Scientist: What is the target?

Colleague: It is a periplasmic heavy metal sensor from Pseudomonadota, possibly just one domain of it. The binder is a 63-residue minibinder.

Scientist: The target sequence is MVNALVLALTTALPAFAQATESPYTSIQGREIKALSQERVDSYVEGHGMGLALAAELNGYPGPKHVLELQQDLDLSGDQKTATKAIFTEMNMAAKALGAEIVALELELDRLFSSRAMDDETLRVKTGRIAQLEGKLRAAHLLAHLKMMNVLRTEQVERYSQLRGYGSGEHHGNHHSMKHHQKN

The starting binder is MIDELSPEELLELVEEMWDAGVDFRDPAQIRAWLEWRYGLPGAFTDEDLELVRRRKKMYFDDF

The predicted pose of the binder on its target:
């Protein structure tokens, strides 16, 4: 079983407390201390950040991978055009929402660092950030939902096979991590 | 080390690192976080770091 690493850590707490400087010390230099540069870039560029997993892993293909698989899925010209439109609409919305979230996170950080934060401002800004995060997740999930009006049932099933989600003859699926393991 | 984790355990680890603000594009941040989290300086190979990075990429950058 793989829990040996976890168990060892629970017994090693004293050694941890003695040995390793907190990585939070290096984070103190960030412009937005709560966001890595990778996360800032992901917001600004409209990356999925796992927000569409509820659709993708339950049989709702996303437009980006549908386009990448367009030959294997035998997409018609109309389907290609519709899929590109869904992707572009989602990406434009995600970029706009992401930029707004980053701007508010920066404001939040600056209010704390300048000691200017108060209860009302905190609630307003965190509430607005939560609102925008909900819209961002919805933008990604909606794109997957719209794809179901573009693809035929047979194409959706083929997509799942190509992505390695289904059973049967799996080509790429077996390369994920079961690790061969032993290695 | 990391190769001994089940797929579920590796995903949970990646989610913890994501929530902690690790920049997965930077192997030094991955290594520093793992060494701190487990108290095991020097215990993580480049292969361990790559397994973490690949798992993160599967679930946080696709759509």
């Amino acid at each position: 079983m793989v829990n040996a690493l976890v168990l060892a850590l629970t017994t090693a707490l004293p050694a941890f407390a003695q040995a390793t400087e907190s990585p939070y010390t290096s984070i103190q230099g960030r412009e937005i201390k709560a966001l890595s540069q990778e996360r800032v870039d992901s917001y600004v560029e409209g990356h999925g950040m796992g927000l569409a997993l509820a659709a993708e892993l339950n049989g709702y293909p996303g437009p980006k991978h549908v386009l990448e698989l367009q030959q294997d899925l035998d997409l018609s010209g109309d389907q290609k055009t519709a899929t590109k439109a869904i992707f572009t609409e989602m990406n434009m919305a995600a970029k706009a929402l992401g930029a707004e979230i980053v701007a508010l996170e920066l404001e939040l950080d600056r209010l704390f660092s300048s000691r200017a934060m108060d209860d009302e401002t905190l609630r307003v800004k965190t509430g607005r950030i939560a609102q925008l995060e909900g819209k961002l997740r919805a933008a990604h999930l909606l794109a997957h939902l719209k794809m179901m009006n573009v693809l035929r049932t047979e194409q959706v099933e083929r997509y799942s096979q190509l992505r390695g989600y289904g059973s049967g003859e799996h080509h790429g699926n077996h390369h994920s991590m079961k690790h061969h393991q032993k290695n | 080390m990391i190769d001994e984790l089940s797929p579920e355990e590796l995903l949970e680890l990646v989610e913890e690192m994501w929530d902690a603000g690790v920049d997965f594009r930077d192997p030094a941040q991955i290594r520093a976080w793992l060494e701190w989290r487990y108290g095991l300086p020097g215990a993580f190979t480049d292969e361990d770091l790559e397994l973490v990075r690949r798992r993160k990429k599967m679930y946080f950058d696709d759509f």

Where do they meet?

Colleague: The site includes the target's helical Pro23 and Tyr24, a charged stretch with Glu38, Arg39 and Asp41, and hydrophobic Met49 and Leu53. All structures and binding outcomes here are model predictions, with nothing measured in an assay. Each mutant is compared with the reference, the best design so far.

Scientist: What happens with E4Q, E9D and E35Q in the binder?

Colleague: That mutant scores about level with the reference, so we keep the starting design. The binder's Glu4, in a loop, and Glu9, in helix 1, have no lasting target contact, nor do their replacements. Gln35 in helix 2 loses only a glancing touch on the target's Thr20.

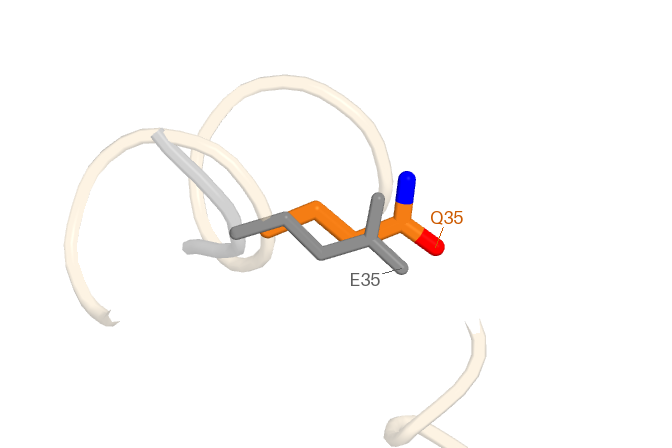
E35Q is shown with no target residue near enough to draw; in the close-ups, old side chains are gray, new ones orange and target residues blue. These views use one predicted model apiece and draw its polar contacts as dashes; the discussion ignores those that don't recur across predictions.

Scientist: And E4K, W36V and D61S?

Colleague: The mutant scores below the reference, and its placement is uncertain. The binder's Trp36, in helix 2, lies against the target's Ser22, Pro23 and Tyr24, a surface valine may be too small to cover. Glu4 makes no regular contact and Asp61 only brushes the target's Met49, so I suspect W36V, though it isn't isolated.

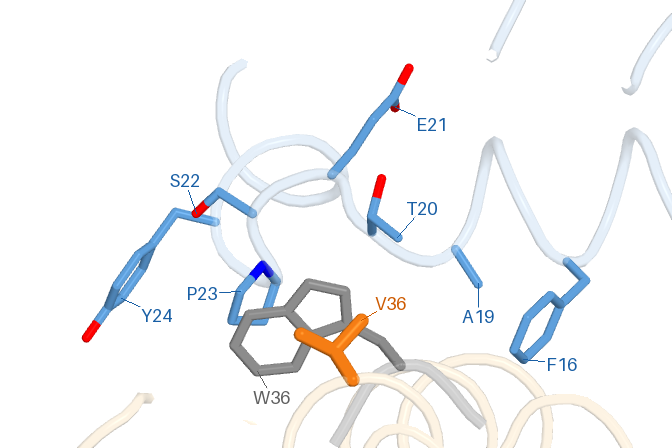
W36V is shown with target residues including Ser22, Pro23 and Tyr24.

Scientist: How about D3S, W18F and K56E?

Colleague: They come out far behind in the prediction, with no reliable pose. The binder's Asp3 has no stable contact, but Trp18 in helix 1 rests on the target's Arg39 and Met49, and Lys56 in helix 3 forms a salt bridge with Glu38. A smaller ring and a repelling charge could each be costly.

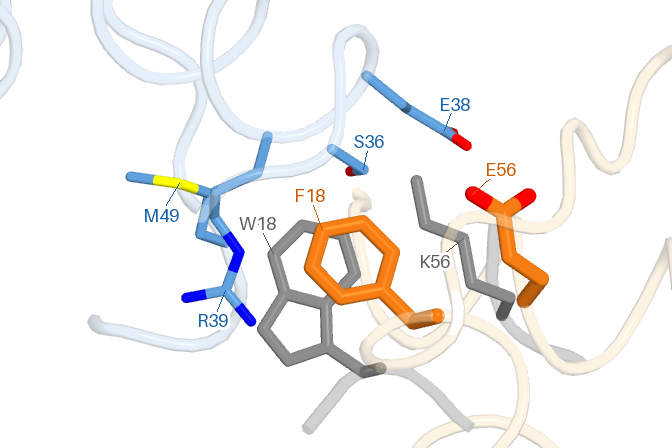
W18F and K56E are shown with the target's Ser36, Glu38, Arg39 and Met49.

Scientist: What does F24K do alone?

Colleague: It scores far below the reference, and no arrangement is trustworthy. The binder's Phe24, in a loop, hydrogen-bonds to the target's Glu38 through its backbone. Lysine could do that too, so the contact doesn't explain the loss. Perhaps the ring holds the loop in shape.

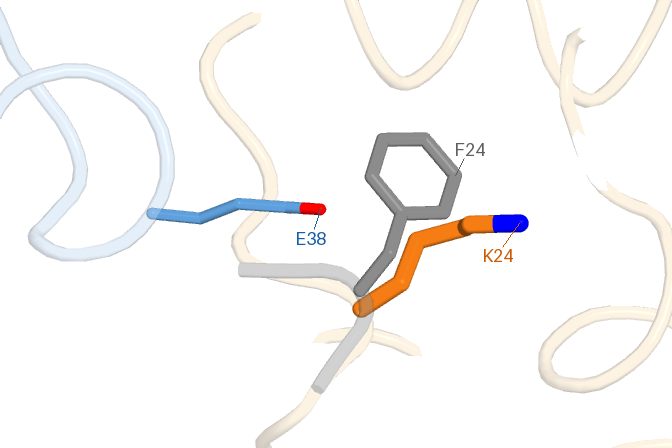
F24K is shown with the target's Glu38.

Scientist: And E9K?

Colleague: The prediction is essentially a tie, and the reference stands. Neither side chain at binder position 9 engages the target consistently, which may be why reversing the charge is tolerated. Elsewhere, the binder's Asp61 gains a backbone hydrogen bond with the target's Gly50.

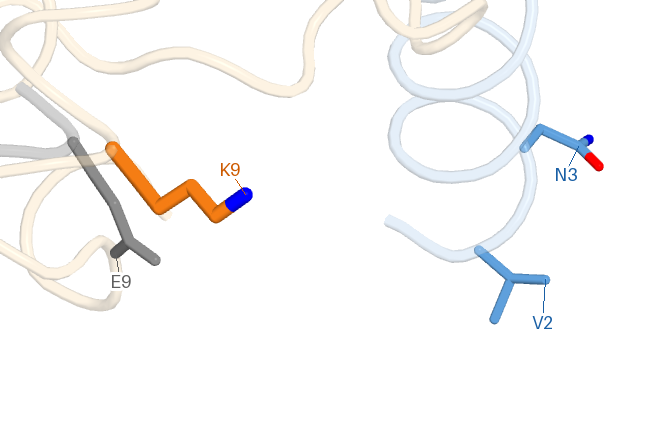
E9K is shown with the target's Val2 and Asn3.

Scientist: What about R25S, W36A and Y59F?

Colleague: That mutant falls far behind in the prediction and cannot be placed with confidence. Serine cannot replace the salt bridge from the binder's Arg25 to the target's Asp41, and alanine removes the Trp36 ring from Pro23 and Tyr24. Binder Tyr59, against the target's Leu53, loses only its hydroxyl. Their separate effects are unknown.

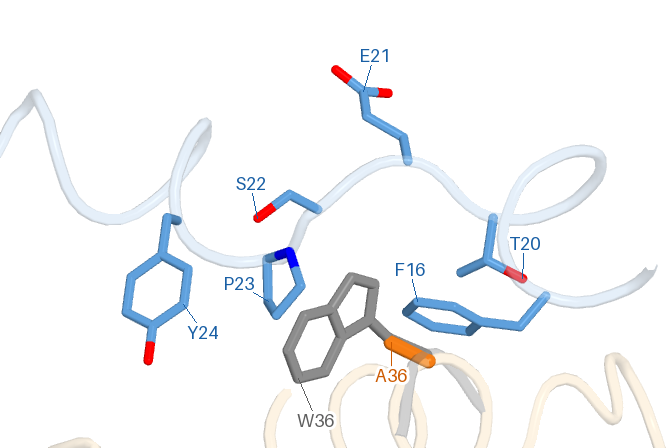
W36A, laid onto the earlier design's pose, is shown with target residues including Ser22, Pro23 and Tyr24.

Scientist: How do L11K, Q29Y and Y38F fare?

Colleague: This mutant scores above the reference and replaces it, so all three carry forward. In binder helix 2, Gln29 only grazes the target's Arg30, whereas Tyr29 lies against Pro23 and Ile27 and hydrogen-bonds to the Pro23 backbone. Aromatic rings pack well on proline, making this a plausible but unproven source of the gain. Binder positions 11 and 38 have no persistent contact before or after. The binder's tail also adds contacts, Asp61 with the target's Gly50 and Phe63 with Ala52.

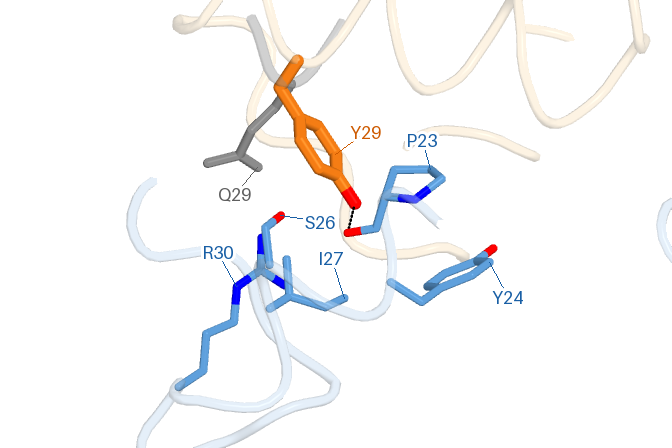
Q29Y is shown with the target's Pro23, Tyr24, Ser26, Ile27 and Arg30.

Scientist: What do W18R, Y29E and Y59F give?

Colleague: A mutant that scores far below the new reference, with no dependable pose. In the binder, Arg18 would bring positive charge near the target's Arg39, and Glu29 negative charge to nonpolar Pro23 and Ile27. Either could be harmful, and they obscure any effect of Y59F beside Leu53.

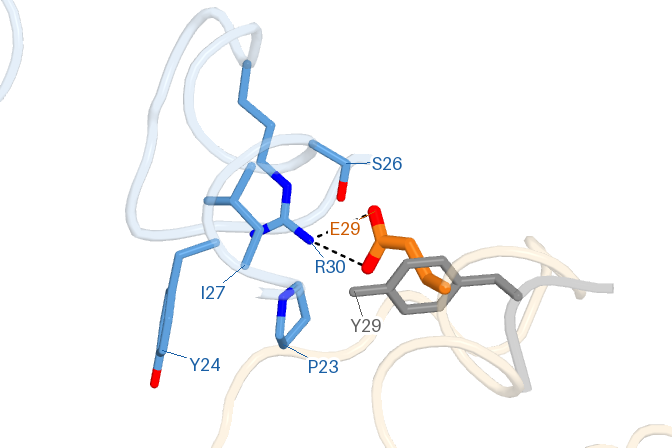
Y29E is shown with target residues including Pro23 and Ile27.

Scientist: And F38I, L40M and F63Q?

Colleague: They come out behind in the prediction, and the docking is unresolved. The binder's Phe38 and Leu40 have no regular target contact, though they might support its fold. Its terminal Phe63 nestles among the target's Ala52, Leu53, Glu56, His65 and His144, with backbone hydrogen bonds to Lys64 and His65. Polar glutamine probably fills that space less well.

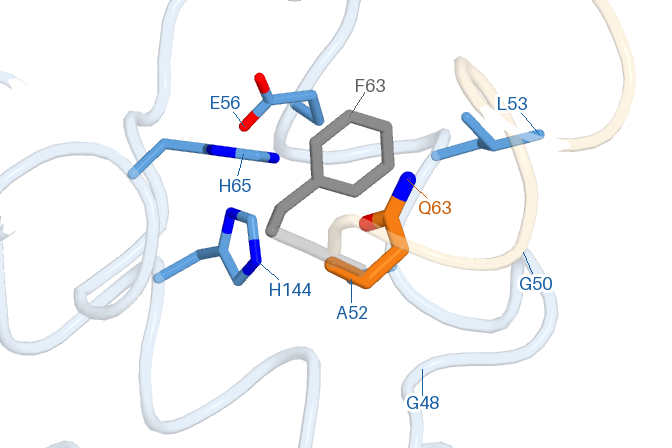
F63Q is shown with target residues including Ala52, Leu53, Glu56, His65 and His144.

Scientist: What about E4R by itself?

Colleague: It scores about the same as the reference, which we keep. Neither glutamate nor arginine in this binder loop settles against the target, so the charge appears to matter little.

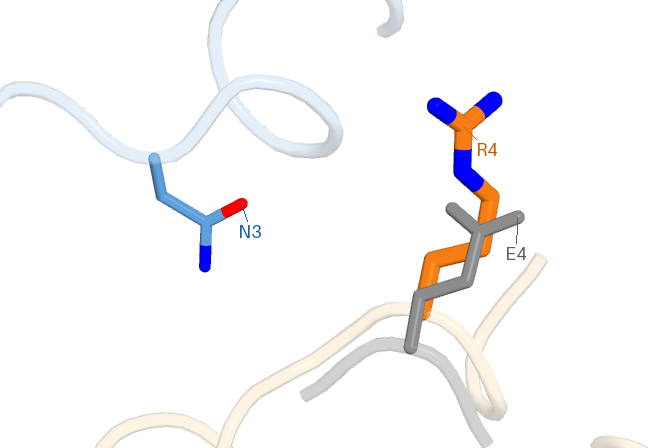
E4R is shown with the target's Asn3.

Scientist: What happens with V14I, I30M and Y59F?

Colleague: The mutant comes out far ahead in the prediction and becomes the reference, with all three retained. Binder positions 14 and 30, in helices 1 and 2, have no sustained target contact either way. Tyr59 rests on the target's Leu53, while Phe59 only skims Gly50 and Leu53. Meanwhile, the binder's Trp18 and Phe24 gain packing against the target's Glu38. Altered internal packing may position them better, but no single mutation can take the credit.

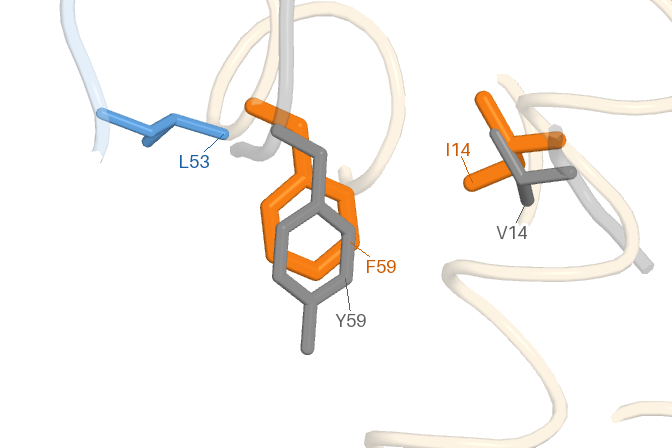
Y59F and V14I are shown with the target's Leu53.

Scientist: How does D62S do?

Colleague: It scores below the reference. In the binder's tail, Asp62 forms a salt bridge with the target's Lys64 and hydrogen bonds with His47, Gly48 and His65. Ser62 instead lies against Glu56, and the pose shifts. The binder's Asp61 loses its salt bridge to Arg163, and Phe63 leaves Leu53, gaining Gly48 and Met90. The carboxylate seems to anchor the tail.

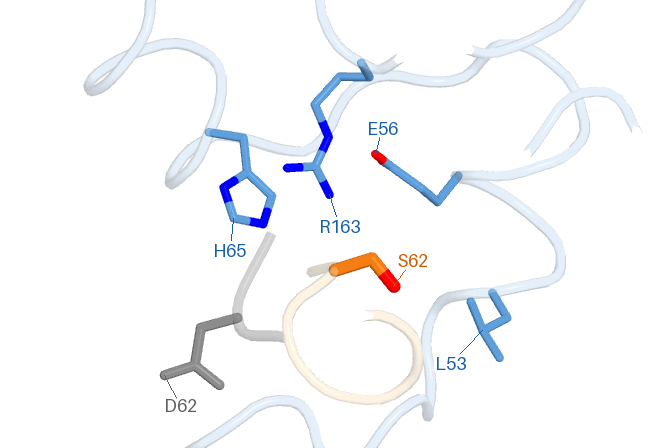
D62S is shown with the target's Leu53, Glu56, His65 and Arg163, with the old binder laid onto the new pose.

Scientist: And K11D?

Colleague: The prediction puts it far behind. Lys11, in binder helix 1, only brushes the target's Leu53, and Asp11 has no lasting contact. Yet the binder repositions: Trp18 loses its packing on the target's Glu38, and Asp61 gives up His65 and Arg163 and approaches the like-charged Glu38. New backbone bonds from binder Phe60 to Met49 and Gly50 apparently don't compensate. Aspartate's charge or poor helix propensity may be responsible, since the lost touch explains little.

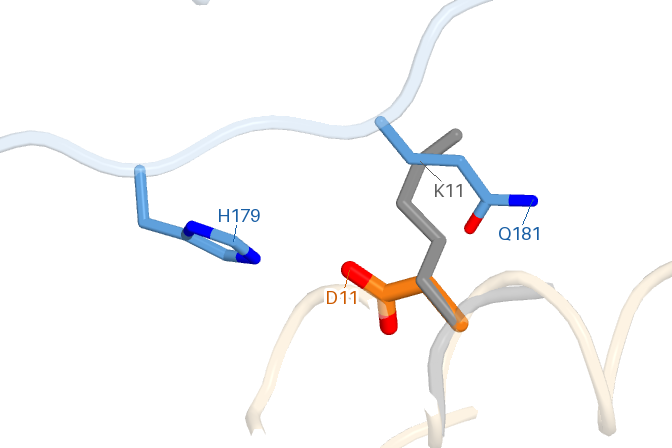
K11D is shown with the target's His179 and Gln181, with the old binder laid onto the new pose.

Scientist: What about W18R, D19A and R25N?

Colleague: Together they score far below the reference, leaving no credible pose. The binder's Trp18 covers the target's Glu38, Arg39 and Met49, while Asp19 pairs with Arg39 and Arg25 with Asp41. Removing the ring and these salt bridges at once likely spoils the fit to this charged stretch.

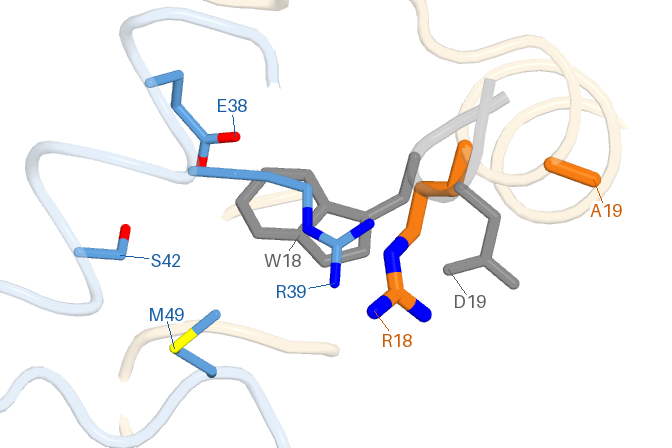
W18R and D19A are shown with the target's Glu38, Arg39, Ser42 and Met49.

Scientist: And F60H?

Colleague: It comes out ahead in the prediction, and the reference now includes it. In binder helix 3, both Phe60 and His60 lie against the target's Met49, so the contacts don't account for the gain. A smaller, more polar ring may simply suit that spot.

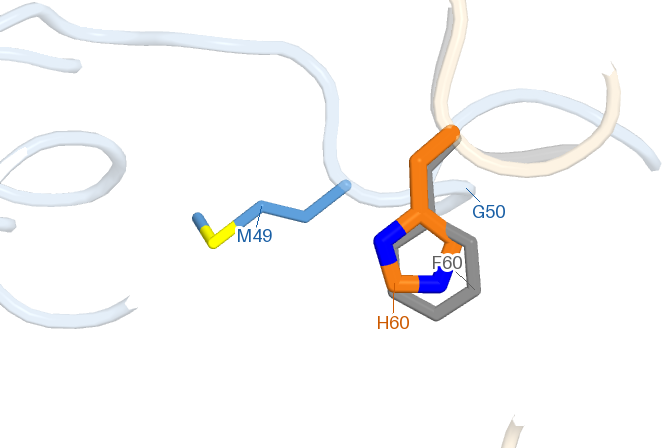
F60H is shown with the target's Met49 and Gly50.

Scientist: How about Y29F, F59Y and F63Y?

Colleague: This mutant scores below the reference. Each binder ring keeps its target partners: position 29 stays on Pro23 and Ile27, 59 lightly on Gly50 and Leu53, and 63 among Leu53, Glu56, His65 and His144. The binder's Trp33 even gains packing and a hydrogen bond with Tyr24. Hydroxyl placement seems to matter, but the contacts don't show where.

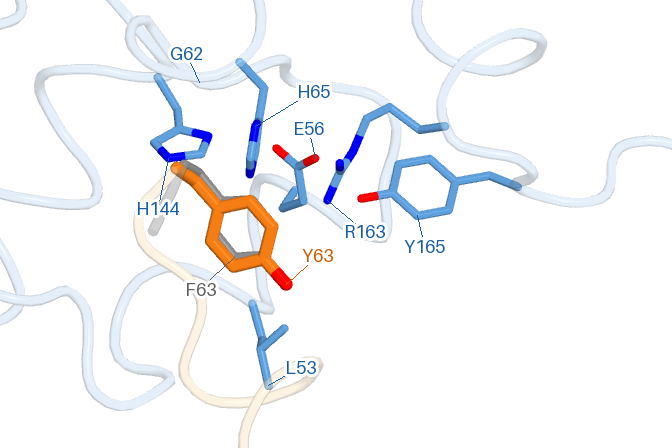
F63Y is shown with target residues including Leu53, Glu56, His65 and His144.

Scientist: What does D23T do?

Colleague: It lands far behind in the prediction. The binder's loop residue Asp23 sits against the target's Ser36 and Glu38 and hydrogen-bonds to the Glu38 backbone, despite their like charges. Thr23 hydrogen-bonds to Glu38 but loses that packing and the bond to its backbone. Aspartate's fit apparently outweighs the repulsion.

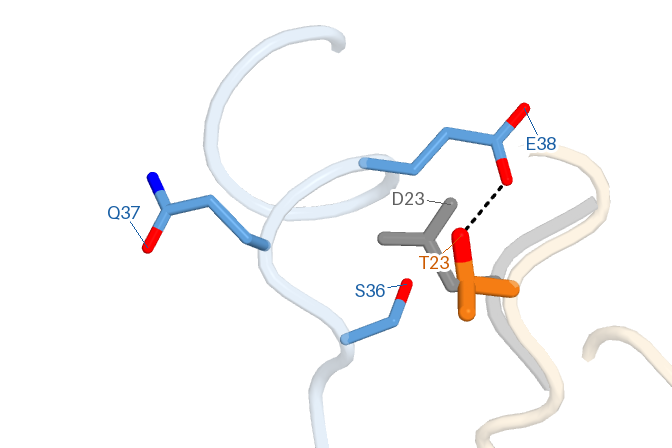
D23T is shown with the target's Ser36, Gln37 and Glu38.

Scientist: Which design is best overall?

Colleague: The one carrying L11K, V14I, Q29Y, I30M, Y38F, Y59F and F60H. It scores far above the start, with a confidently predicted interface.

Its sequence is MIDELSPEELKELIEEMWDAGVDFRDPAYMRAWLEWRFGLPGAFTDEDLELVRRRKKMFHDDF

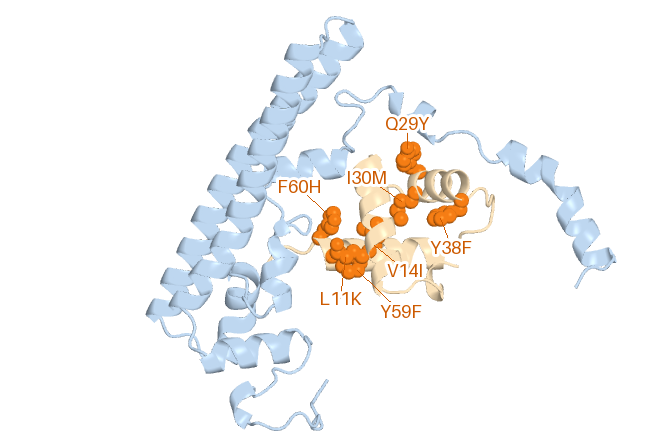
The whole final complex is shown with the target pale blue, the binder pale orange and side chains that differ from the start as orange spheres.

Scientist: So what does this target want from a binder?

Colleague: The predictions favor aromatic rings on its nonpolar surfaces: binder Tyr29, Trp33 and Trp36 around the target's Pro23, Trp18 and His60 on Met49, and Phe63 by Leu53 and His65. They also favor matched charges, with binder Asp19 facing Arg39, Arg25 facing Asp41, Lys56 facing Glu38, Asp61 facing Arg163 and Asp62 facing Lys64. The binder loop beside Glu38 does best with Asp23 and Phe24.

Single mutations support His60 and argue against Asp11, Thr23, Lys24 and Ser62. The case against shrinking the tryptophans or replacing Tyr29 and Phe63 rests on combined mutations and is less certain. Binder positions 4 and 9 tolerate either charge, but position 11 shows that a residue with little target contact can still matter to predicted binding.